Substitutions in a minibinder against a DUF934 domain-containing protein

A loop phenylalanine marks the binding site on this target, a DUF934 domain-containing protein from Pseudomonadota. Nearby helices add a tyrosine, a glycine and several charged side chains. All structures and binding outcomes described here are predictions from modeled complexes, not measurements.

Target sequence: MSVLIRDGRVVDNLWPLLPEEEGAAAPLPAAGRILLHLPRWLEESRNPQRAACGVWLQPHEDPELLVPDLPTLPVIALSFPVFTDGRAYSQARLLRQRHGFQGELRAVGDVLRDQLSAMARCGFDAFLLRADQSPEAALAALGGGPRPPWPRWP

Starting binder, 70 residues: DDFTVPLFYRLKDGEELTLEEVAQKILDINKDMIEWHRKHGYEAIIERVEPYDEDPRMFKVFLRFVPINQ

A model of the two together, with the target as the first chain:
Amino acid sequence: MSVLIRDGRVVDNLWPLLPEEEGAAAPLPAAGRILLHLPRWLEESRNPQRAACGVWLQPHEDPELLVPDLPTLPVIALSFPVFTDGRAYSQARLLRQRHGFQGELRAVGDVLRDQLSAMARCGFDAFLLRADQSPEAALAALGGGPRPPWPRWP
Amino acid sequence: DDFTVPLFYRLKDGEELTLEEVAQKILDINKDMIEWHRKHGYEAIIERVEPYDEDPRMFKVFLRFVPINQ
């Protein structure tokens, strides 16, 4: 089972991703706490239950589409499909710096302990580790040094 | 306004690349990423490539994203 790190500690992996196979026909859970792929998020614009859900963005998807919803979005997950893909770092910077997103910004996918410090500097504050990564080593990597003097962060 | 992020490249079995060749490999396999950044107002530049201390088959590649309309 994948491990979520948030605020320097291991937490339960709340907010599972709604599977696409059950797609547009499946009702949203009454309690929310689920992540929607961007197309489903957009389809549910008039559904009041959407307000308790988060959004999962693929690297090619434009975070500008979420701007009207940012003040109330609880969680945005940004995908690293492989560790050679840098788009999610930039999606994070745009959401934090340009648009002032204050909710949880979660790194998902090919997330290695060796990336965590750089992800945090770009604005990620939650990390869904690959199953083959040690949570203990990941926590050490996050707490192991001063933050670099990169762009100001709200 | 510019920012730098690390990417990683792992040599495939039997592959041998210089640091410069790793940099070019990252640019070649990330054409969609580069175009995405241009669309959002950033040019991607290889700042440097380093061997990765914990895995001799891995390299750390630093990409700098620079605003286009400077």

In the starting complex, the binder's first strand lays F3 against target R93, V5 and L7 against target Y89, P6 against target A118, and F8 against target F83, D114 and Q115. The binder's first helix runs along target T84, G86, R87 and S90, while binder Y52, E54 and M58 reach target D114, R113 and F83, respectively. Every substitution is in the binder, and each mutant is compared with the parent sequence, meaning the best design up to that point.

1. The sequence containing V5L and H40R is predicted to bind the target more tightly. On the first strand, the larger L5 keeps valine's contact with target Y89. In the helix, H40 only grazes target L94 and R98, whereas R40 forms a salt bridge with target D62. The binder also shifts, losing a backbone hydrogen bond between its F8 and target F83. Either substitution could account for the gain, and both enter the parent sequence.

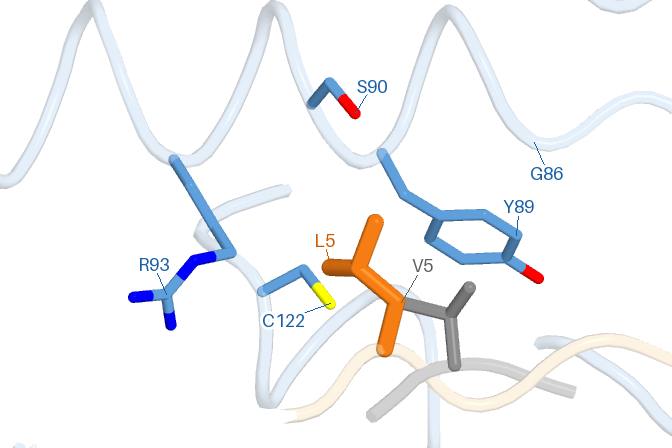
V5L, with the old side chain in gray, the new one in orange, and target G86, Y89, S90, R93 and C122 in blue. Here and below, any dashes link polar atoms that lie close in one sampled model; only those that persist from model to model count as bonds in the text.

2. Combining F3Y with R40F likely disfavors complex formation. Y3 rests on target R93 as phenylalanine does, while F40 exchanges the salt bridge to target D62 for contact with target R98. Loss of the charge pair is a plausible cause, although the added hydroxyl at position 3 may contribute. Neither substitution is kept.

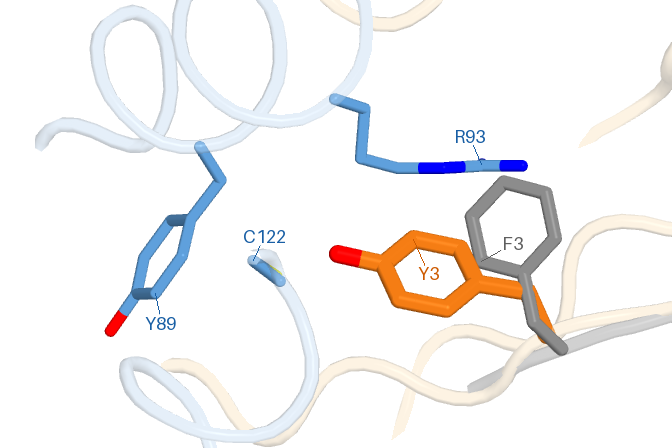
F3Y near target Y89, R93 and C122, with the old binder laid onto the new pose.

3. Predicted binding strength for the F3Y and Y9H mutant is far lower than for the parent sequence. In the parent, F3 lies against target R93, and Y9, on the same strand, brushes target F83 and T84. The mutant cannot be placed reliably on the target, so no new contacts explain the drop. Both substitutions are discarded.

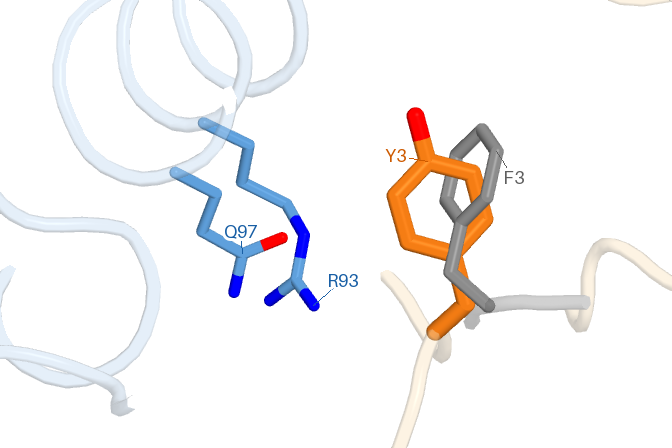
F3Y beside target R93 and Q97.

4. With M33E and M58N, the modeled interface is far worse than that of the parent sequence. M33 in the helix covers target G86 and R87, and M58 on the third strand meets target F83 and D114. No dependable binding arrangement emerges for the mutant. Polar groups may be costly to bury where the methionines sit, but the two effects cannot be separated. Both methionines stay.

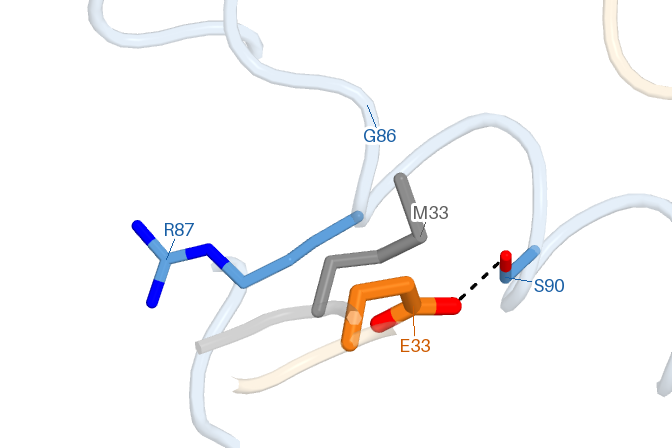
M33E with target G86, R87 and S90.

5. M33V is expected to render the binder less potent at binding the target. Valine still touches target G86 and R87, so the contact partners alone do not explain the loss. Its short, β-branched side chain may fill the space less fully than methionine, and it is generally less favorable in a helix. The parent sequence is unchanged.

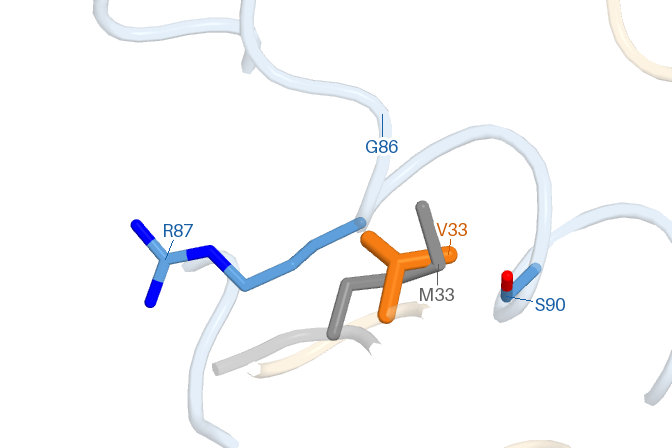
M33V with target G86, R87 and S90.

6. Mutant P6A has lower computed affinity than the parent sequence. The proline ring, on the first strand, sits against target A118, whereas alanine makes only glancing contact with target Y89 and A118. The ring carbons probably supply nonpolar surface that a single methyl group cannot match. P6 is retained.

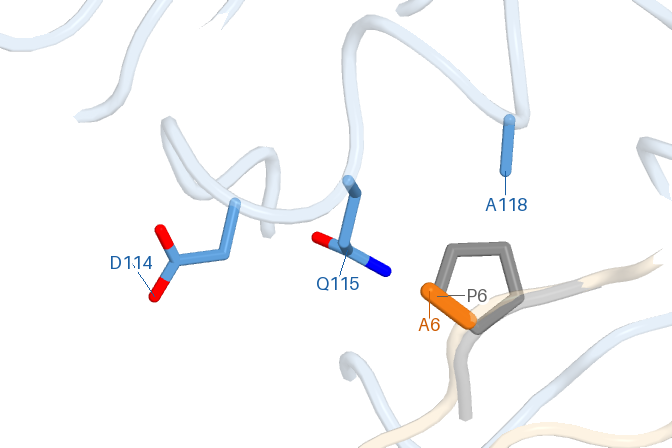
P6A near target D114, Q115 and A118, with the old binder laid onto the new pose.

7. The sequence containing F8G is predicted to bind the target more loosely. F8 extends from the first strand to target F83, Q115 and A118, but glycine scarcely reaches target F83 and T84. Removing the ring presumably leaves this patch uncovered and may also make the strand more flexible. The substitution is dropped.

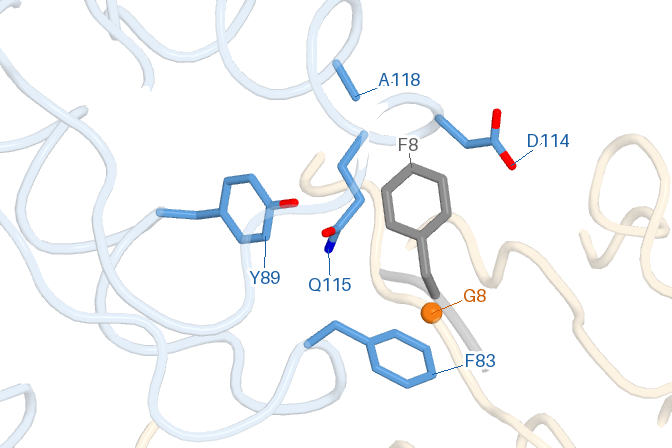
F8G among target F83, Y89, D114, Q115 and A118.

8. M33L likely favors complex formation, and by a large margin. Leucine meets the same target residues as methionine, G86 and R87, so no new partner accounts for the gain. Because glycine has no side chain, a nonpolar group can settle close to the target backbone here. Leucine may do this well because it reaches farther than valine, has less flexibility to lose than methionine, and suits a helix. L33 joins the parent sequence.

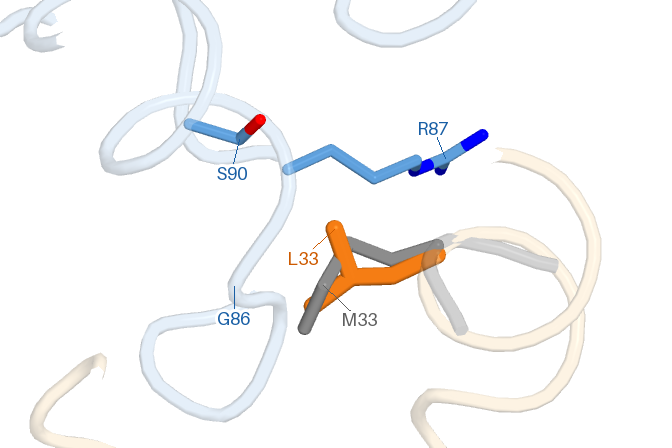
M33L with target G86, R87 and S90.

9. Modeled binding strength for the F3Q and I26H mutant is far below that of the parent sequence. F3Q removes the ring that lies on target R93, and I26H replaces a helix residue in faint contact with target T84. The mutant's position on the target is uncertain. Both substitutions trade a hydrophobic group for a polar one, which might disturb the interface or the binder's own packing. Neither is carried forward.

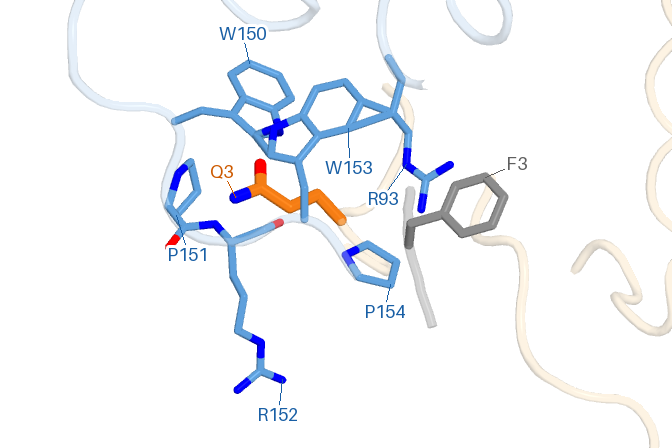
F3Q near target R93 and W150 to P154, with the mutant laid onto the earlier design's pose.

10. With Y9F and L33P, the predicted interface is much poorer than that of the parent sequence. Y9 only skims target F83 and T84, while L33 covers target G86 and R87, and the mutant yields no trustworthy complex for comparison. Proline is the likelier cause, since it lacks the amide hydrogen needed within a helix, but this pair does not isolate it. The parent sequence stands.

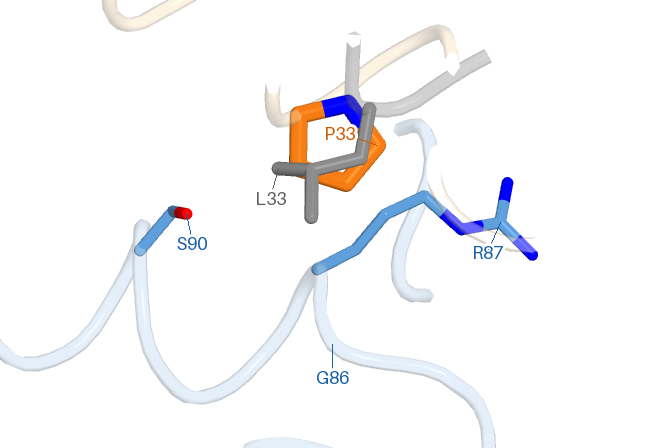
L33P with target G86, R87 and S90.

11. I26M with N30Q is expected to leave the binder about as potent at binding the target as before. Like isoleucine, M26 makes marginal contact with target T84. Q30 preserves the hydrogen bonds that N30 makes to the backbone of target T84 and G86, suggesting that either amide can serve. Elsewhere, binder Y52 gains a hydrogen bond to target D114, and binder I29 loses contact with target T84. The pair is not adopted.

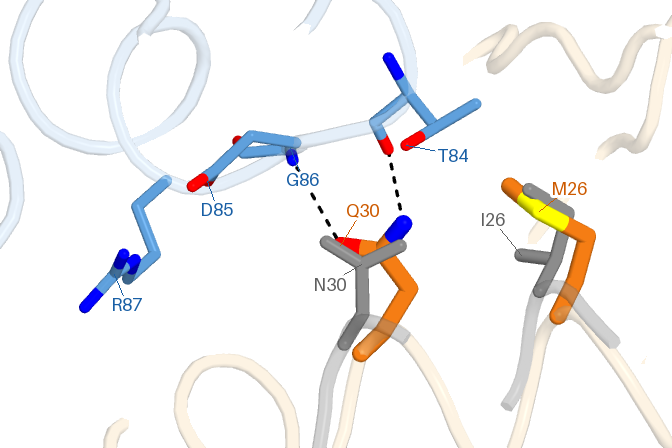
N30Q and I26M along target T84, D85, G86 and R87.

12. The mutant carrying F3E and L33W has lower predicted affinity than the parent sequence. E3 makes no lasting target contact, even though its charge complements target R93, the partner of F3. W33 stays on target G86 and R87 and adds a hydrogen bond to target S90. Binder P6 and F8 gain hydrogen bonds through their backbone, and F8 reaches target L112, but binder L7, F8 and M58 lose contact with target Y89, A118 and D114, respectively. The new bonds apparently fail to offset the lost packing, and neither substitution is kept.

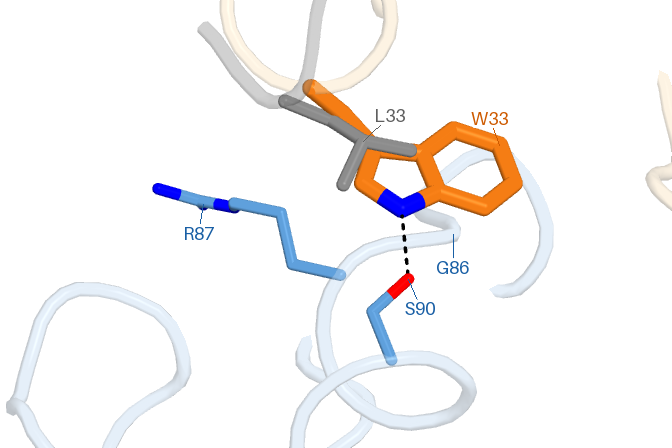
L33W with target G86, R87 and S90.

13. The sequence containing F8Y is modeled as binding the target more loosely. Tyrosine maintains the contacts with target F83, Q115 and A118 but loses the one with target D114. The only chemical difference is a hydroxyl, which may crowd the site or be costly to withdraw from water. F8 remains.

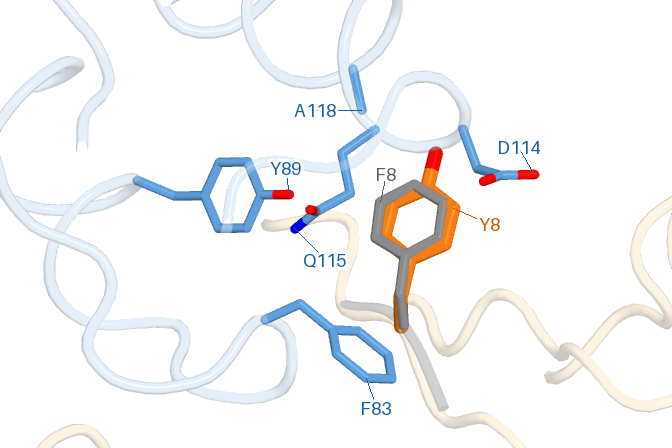
F8Y among target F83, Y89, D114, Q115 and A118.

14. D1N together with N30R likely disfavors complex formation strongly. D1, at the binder's amino terminus, has no stable target partner, whereas N30 hydrogen-bonds to the backbone of target T84 and G86. The mutant has no well-defined placement. Arginine may be too long for this site and would bring positive charge near target R87, although an effect of D1N cannot be excluded. Both are discarded.

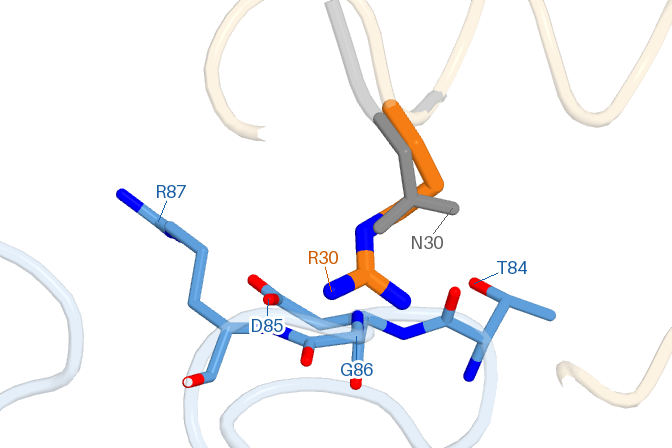
N30R near target T84, D85, G86 and R87, with the mutant laid onto the earlier design's pose.

15. Computed binding strength for the Y52R and E54Y mutant is higher than for the parent sequence. Both positions lie in a binder loop. In the parent, Y52 leans on target D114 and E54 has no persistent partner. In the mutant, R52 disengages, and Y54 both rests against and hydrogen-bonds to target D114. The new bond and the loss of negative charge near this aspartate may each help, but neither substitution is tested alone. Both enter the parent sequence.

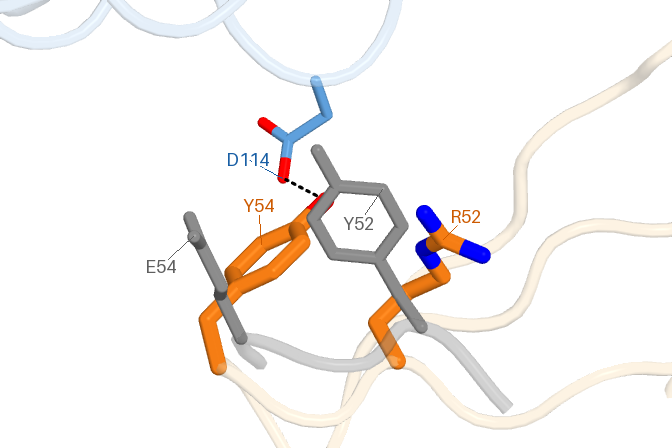
E54Y and Y52R with target D114.

16. With F3P and L33P, the modeled interface is far worse than that of the parent sequence. P3 hardly reaches target R93, and P33 keeps contact with target R87 but not G86. Binder H37, a helical turn away, loses its hydrogen bond to target S90, consistent with proline distorting the helix. New hydrogen bonds from the backbone of binder D2 and T4 to target R93, and contact between binder P6 and target Y89, do not appear to compensate. Neither substitution is kept.

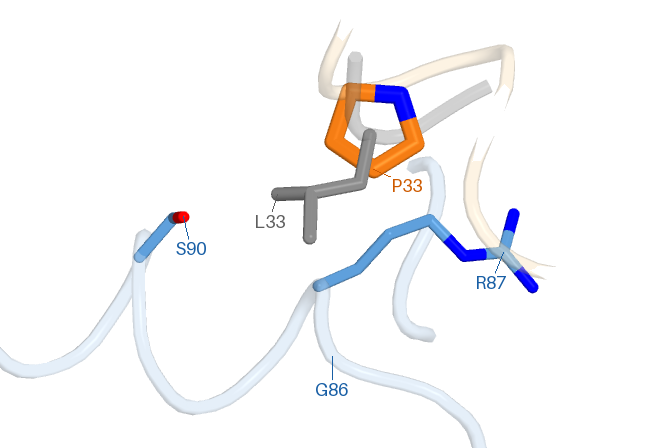
L33P with target G86, R87 and S90.

The best design overall is mutant 15, which carries V5L, M33L, H40R, Y52R and E54Y. It is predicted to bind far better than the starting binder, and its interface is modeled with confidence.

Final binder: DDFTLPLFYRLKDGEELTLEEVAQKILDINKDLIEWHRKRGYEAIIERVEPRDYDPRMFKVFLRFVPINQ

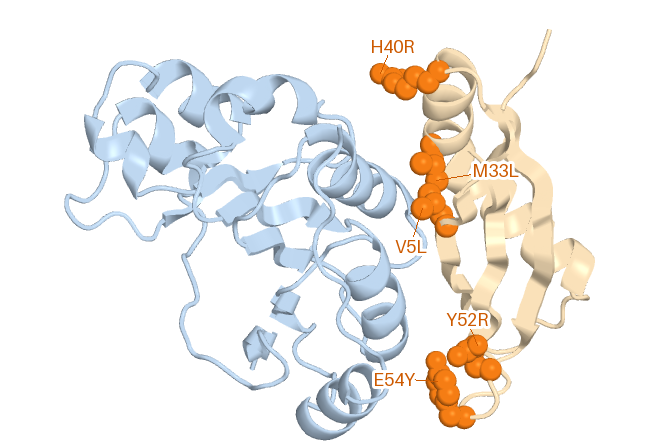
The whole final complex, with the target in pale blue, the binder in pale orange, and side chains that differ from the start as orange spheres.

Against this target, the predictions favor a largely nonpolar first strand, with F3 on target R93, L5 and L7 on target Y89, P6 on target A118, and F8 among target F83, D114, Q115 and A118. Single substitutions support proline over alanine at position 6, and phenylalanine over both glycine and tyrosine at position 8. Every replacement of F3 fares worse, though always alongside a second substitution.

In the binder helix, the clearest preference is for leucine at position 33, over target G86 and R87, ahead of methionine and then valine. Around it, I29 meets target T84, an amide at position 30 bonds to the target backbone, and H37 bonds to target S90. R40 is retained, but its salt bridge is not among the final contacts.

Target D114 appears best served by hydrogen-bond donors and positive charge. In the final model it accepts a hydrogen bond from binder Y54 and forms a salt bridge with binder R10, although R10 also lies near the like charge of target R130. Binder R10 and M58 both contact target F83 as well.

The predictions argue against shrinking the side chains at binder positions 6 and 8. On the less certain evidence of paired substitutions, they also argue against proline, glutamate or tryptophan at position 33, arginine at position 30, and polar replacements for F3, I26 or M58.